The binder covers a patch of strands and adjoining loops on a cupin type-2 domain-containing protein from Bacilli, a surface where tyrosines and small nonpolar side chains lie among charged ones. The binder itself is a helical miniprotein of 63 residues.

Target sequence: MTKIDYGNLDNLPWQFVREGITRKVFGMGAEHINTTINRVENGNEKNPHTHEENEQIAFILEGECDYYVDGVPYRMTKGSWITVPAGVEHYIEVYDSPVPVLNMDIFYPLREEYNESYGKFIENYRK

Starting binder: SIREQIEAIKEEIEALREELRELVEAKANGAPVTAEQIKEAKRKFSEAKRRLRELFRELKKQA

All structures and effects on binding here are computed from a model's assessment of the interface, not measured. Each variant is built from and compared with the reference, the best design so far. Mutations are always in the binder, and they carry forward only when a variant becomes the reference.

Problem. R17, on the binder's first helix, forms a salt bridge with target D66, hydrogen-bonds to Y95, and lies against P73 and the like-charged R75. What does R17W do?

Solution. It is predicted to impair binding severely, and the variant cannot be placed reliably on the target. Tryptophan removes a possible repulsion, but giving up the salt bridge and fitting in a rigid ring probably cost much more.

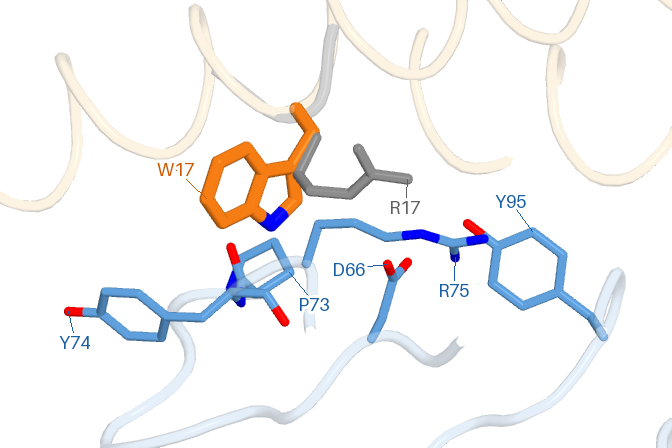
R17W is laid onto the reference pose near target D66, P73, R75 and Y95, with the old side chain gray, the new one orange and target residues blue. Each close-up shows one of several predicted models, with close polar atoms joined by dashes; the text goes by what most predictions agree on, which may be fewer bonds.

Problem. On the second helix, F45 rests on target P73. Binder K49 pairs with target E93, hydrogen-bonds to Y68, touches Y95 and sits near the like-charged K46. How do F45P and K49L fare together?

Solution. The variant ranks far lower, with no dependable binding geometry. Proline may disrupt the helix, and leucine cannot replace lysine's polar bonds, so either mutation could be responsible.

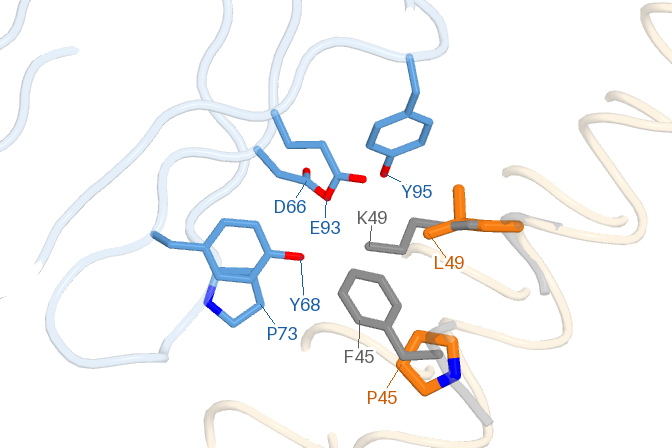
F45P and K49L are overlaid on the reference pose beside target Y68, P73, E93 and Y95.

Problem. On the first helix, R21 lies against target V72 and Y74, while binder E25 only grazes that tyrosine. What follows from R21Y with E25R?

Solution. The pair underperforms in silico. Y21 keeps target V72 but loses Y74, and binder R25 finds no lasting partner. The lost packing may matter, though this variant cannot separate the two mutations.

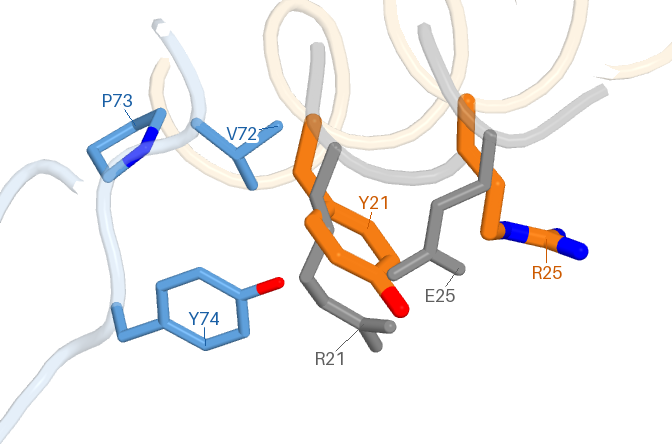
R21Y and E25R appear with target V72, P73 and Y74.

Problem. Binder R17 and K49 form salt bridges with target D66 and E93, respectively. What happens when R17W is combined with K49A?

Solution. Predicted binding is greatly impaired, and the model settles on no clear arrangement. Neither replacement can pair with an acid. Since R17W already fares badly alone, the cost of K49A remains unknown.

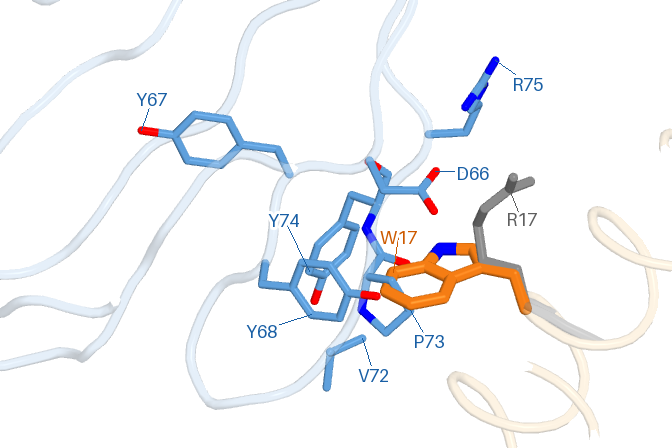
R17W is superimposed on the reference pose near target D66, Y68, P73 and R75.

Problem. R21 contacts target V72 and Y74, whereas its neighbor in the binder, E22, has no stable contact. How does R21Q with E22D compare?

Solution. It ranks about level, and the reference stays. Q21 still touches target V72 and adds a hydrogen bond to the backbone of P73, which may offset the loss of Y74. Binder D22 remains unengaged.

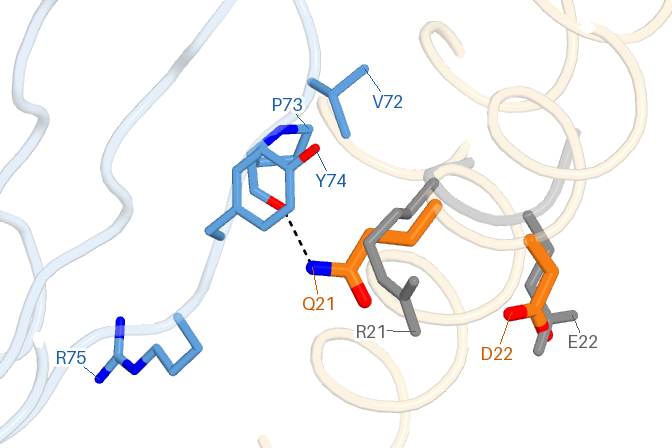
R21Q and E22D are shown with target V72, P73, Y74 and R75.

Problem. What does R21Y do alone, replacing the arginine that lies along target V72 and Y74?

Solution. The variant ranks lower, so tyrosine is unfavorable even without E25R. Its placement is too uncertain to assign contacts. Taken with the glutamine result, this suggests that position 21 accommodates a flexible polar chain better than a stiff ring.

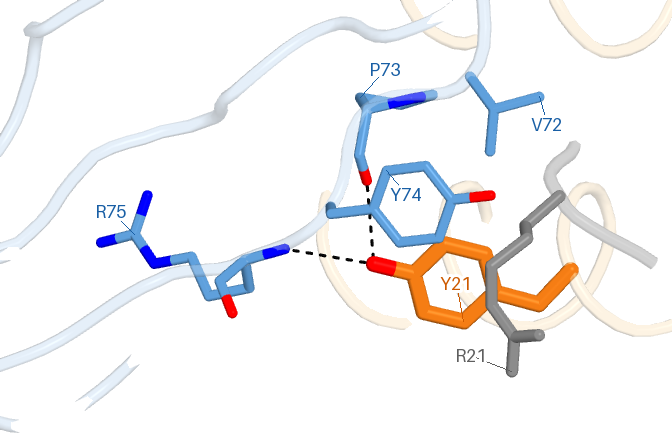
R21Y is drawn beside target V72, P73, Y74 and R75.

Problem. Binder R17 links target D66 and Y95 through polar bonds, and L52, on the second helix, leans on the same tyrosine. What comes of R17K with L52F?

Solution. The variant underperforms badly in silico, and its contacts cannot be read with confidence. Lysine keeps the charge but may be unable to bond to both partners as arginine's broad tip does. Alternatively, phenylalanine may crowd target Y95. Neither mutation is tested alone.

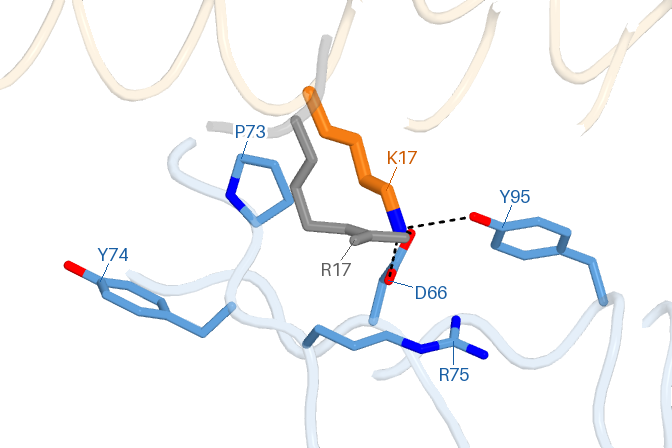
R17K is shown among target D66, P73, R75 and Y95.

Problem. V24, on the first helix, makes a nonpolar contact with target V72. What is the effect of V24I?

Solution. It outperforms the starting design in silico and becomes the reference. Isoleucine touches the same target valine, and its extra carbon plausibly fills the space between them more snugly.

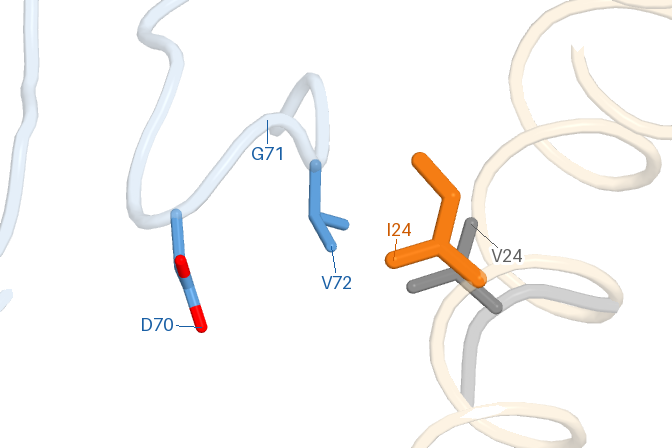
V24I appears next to target D70, G71 and V72.

Problem. The ring of binder F45 sits against target P73. How does F45Y, which adds a hydroxyl, fare?

Solution. It ranks lower. Y45 retains the proline contact and gains a hydrogen bond to target D66, so the contacts alone do not explain the drop. Perhaps burying the hydroxyl costs more than the bond returns, or it disturbs the pairing of that aspartate with binder R17.

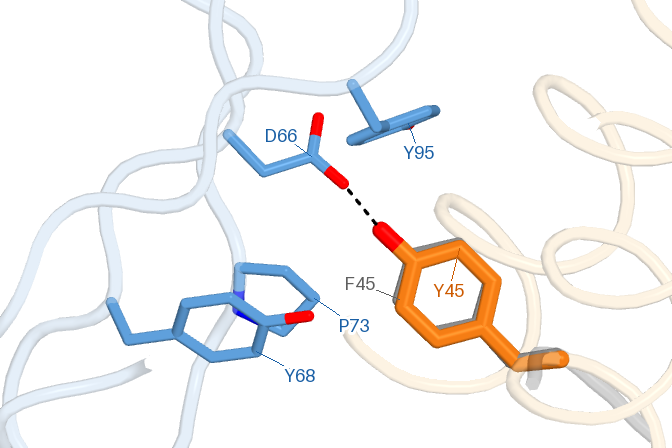
F45Y is drawn with target D66, Y68, P73 and Y95.

Problem. A8, on the first helix, has no regular partner on the target, while F56, on the second, touches target D96. What do A8D and F56R do together?

Solution. Predicted binding is essentially unchanged, and neither is kept. R56 still lies against target D96 and hydrogen-bonds to the backbone of Y95, possibly making up for the missing ring. Binder D8 stays out of contact.

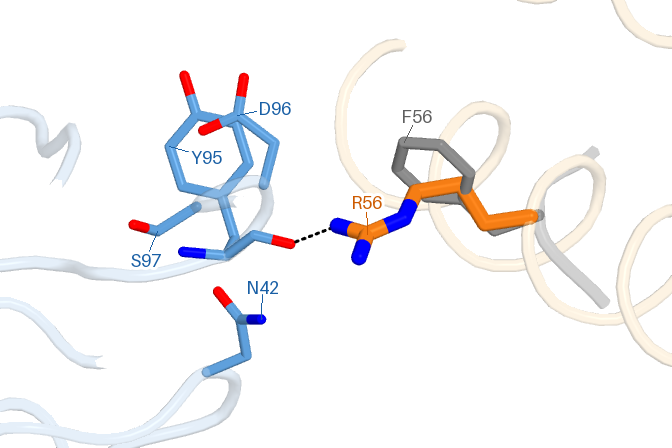
F56R is shown near target N42, Y95, D96 and S97.

Problem. A26, on the first helix, makes no lasting contact, and binder L52 rests on target Y95. What results from A26R with L52V?

Solution. The pair ranks higher and joins V24I in the new reference. V52 touches both Y95 and D96 of the target, while binder R26 engages nothing. Elsewhere, binder K10 gains a salt bridge with target E64 and contact with D96, though it also nears the like-charged R75. The smaller valine may let the helices settle differently, but its share of the gain is not isolated.

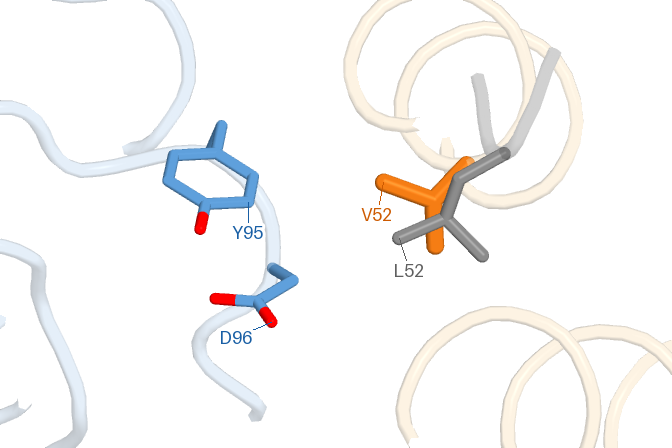
L52V appears beside target Y95 and D96.

Problem. In this reference, binder F56 lies across target D96 and S97. What does F56R do on its own here?

Solution. It is predicted to impair binding greatly. R56 forms a salt bridge with target D96, but the packing against S97 disappears, and binder K10 loses its bridge to target E64. The same mutation was tolerated earlier alongside A8D, which suggests that the current arrangement depends more on the ring.

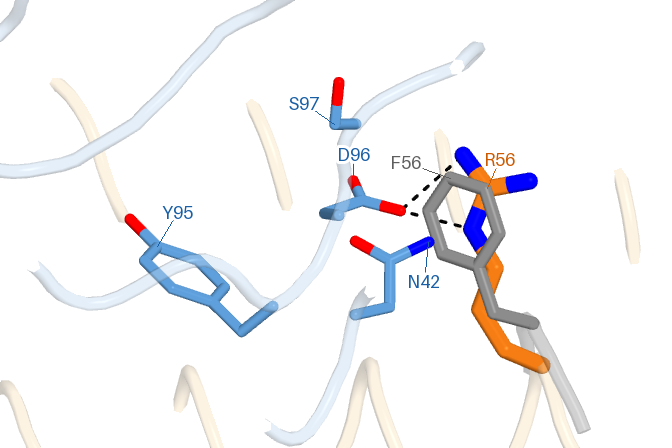
F56R is drawn with target N42, Y95, D96 and S97.

Problem. Binder I24 sits against target V72. How does I24H compare?

Solution. The variant ranks far lower. Histidine still reaches target V72, so no lost partner accounts for this. A polar, flat ring is probably a poor match for a spot that suits valine and, better still, isoleucine.

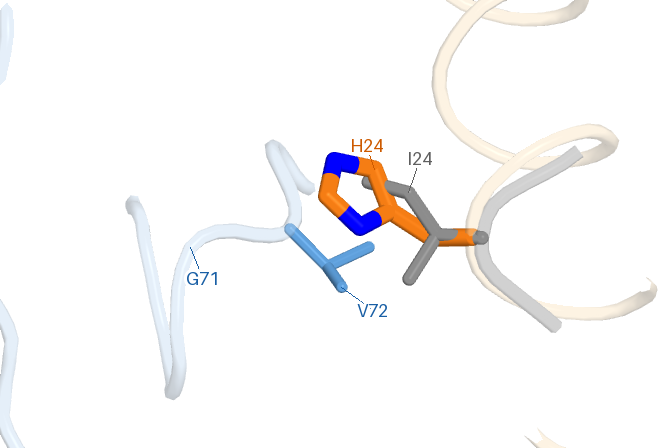
I24H is shown next to target G71 and V72.

Problem. Binder F45 covers target P73, and binder V52 touches target Y95 and D96. What follows from F45V with V52S?

Solution. The pair underperforms by a wide margin in silico, leaving no trustworthy placement. Both mutations strip nonpolar surface from the second helix, a likely cause, though their separate costs are unknown.

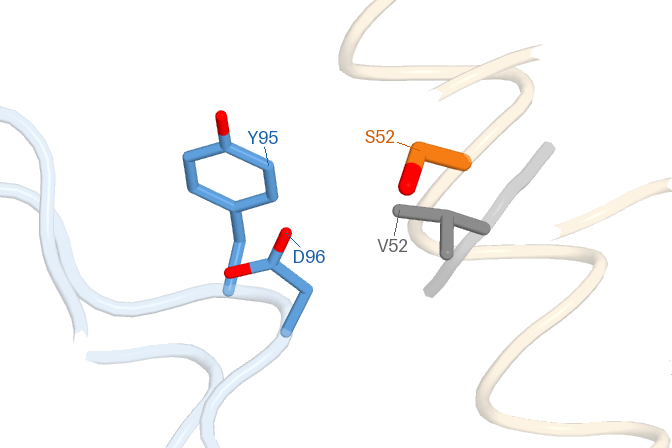
V52S appears with target Y95 and D96.

Problem. On the first helix, K10 pairs with target E64, touches D96 and bonds to its backbone, and sits near R75. On the second, R53 lies against target Y95. What is the effect of K10R with R53F?

Solution. Together they are predicted to improve binding, and the variant becomes the reference. R10 forms salt bridges with both E64 and D96 of the target, while remaining near R75. Binder F53 keeps target Y95 and extends onto N42 and G43. Either gain could outweigh the contact that binder I13 loses with target Y95.

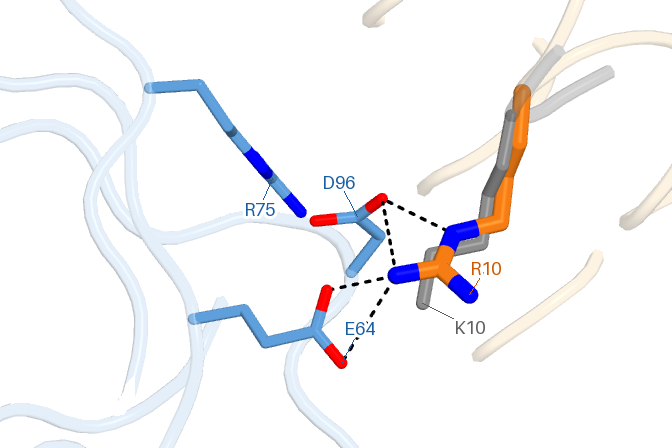
K10R is drawn among target E64, R75 and D96.

Problem. E11, on the first helix, has no consistent contact with the target. What does E11A do?

Solution. It ranks about the same and is not kept. Alanine makes no contact either and suits a helix, so there is probably little to gain or lose.

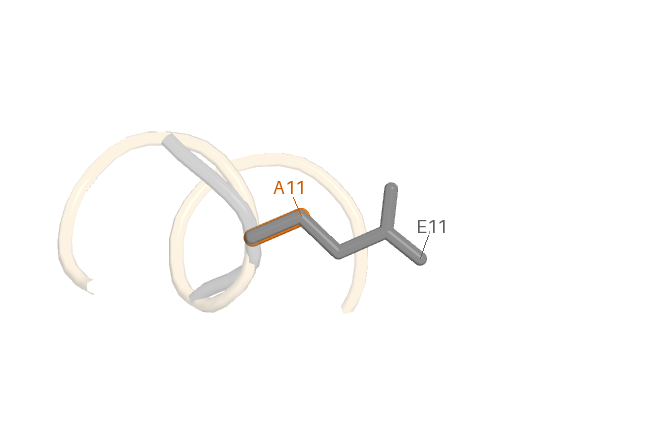
E11A is shown with no target residue close enough to draw.

The best design overall carries K10R, V24I, A26R, L52V and R53F. It ranks far above the starting binder, and its interface is predicted with confidence.

Final binder: SIREQIEAIREEIEALREELRELIERKANGAPVTAEQIKEAKRKFSEAKRRVFELFRELKKQA

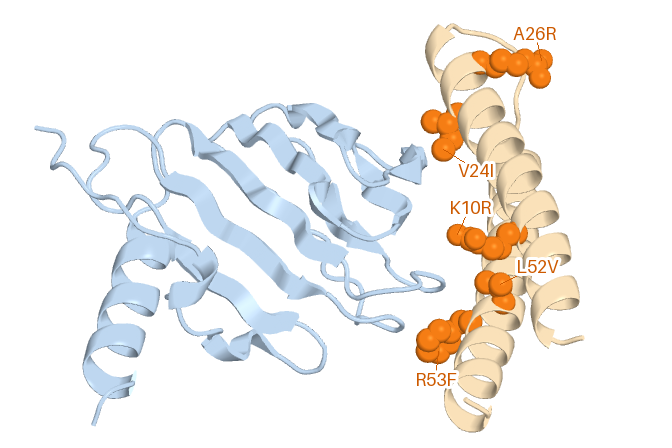
The final complex has the target in pale blue and the binder in pale orange, with side chains that differ from the start as orange spheres.

The predictions favor a binder that meets this target's acids with long, positive side chains: R17 for target D66, K49 for target E93, and R10 for target E64 and D96. They also favor closely fitted nonpolar contacts, with binder I24 on target V72, binder L20 and F45 on target P73, binder V52 and F53 around target Y95, and binder F56 along the target loop from D96 to P98. The support for R10, K49, V52 and F53 comes only from paired mutations, and L20 is never varied. Binder position 21 appears to suit a flexible polar residue such as arginine or glutamine.

The predictions disfavor tryptophan at binder position 17, tyrosine at 21 or 45, histidine at 24, shrinking 45 and 52 together, and arginine at 56 once the ring there spans target D96 and S97. An added hydrogen bond or salt bridge is not enough to improve predicted binding, and seems to help only where the surrounding fit is preserved.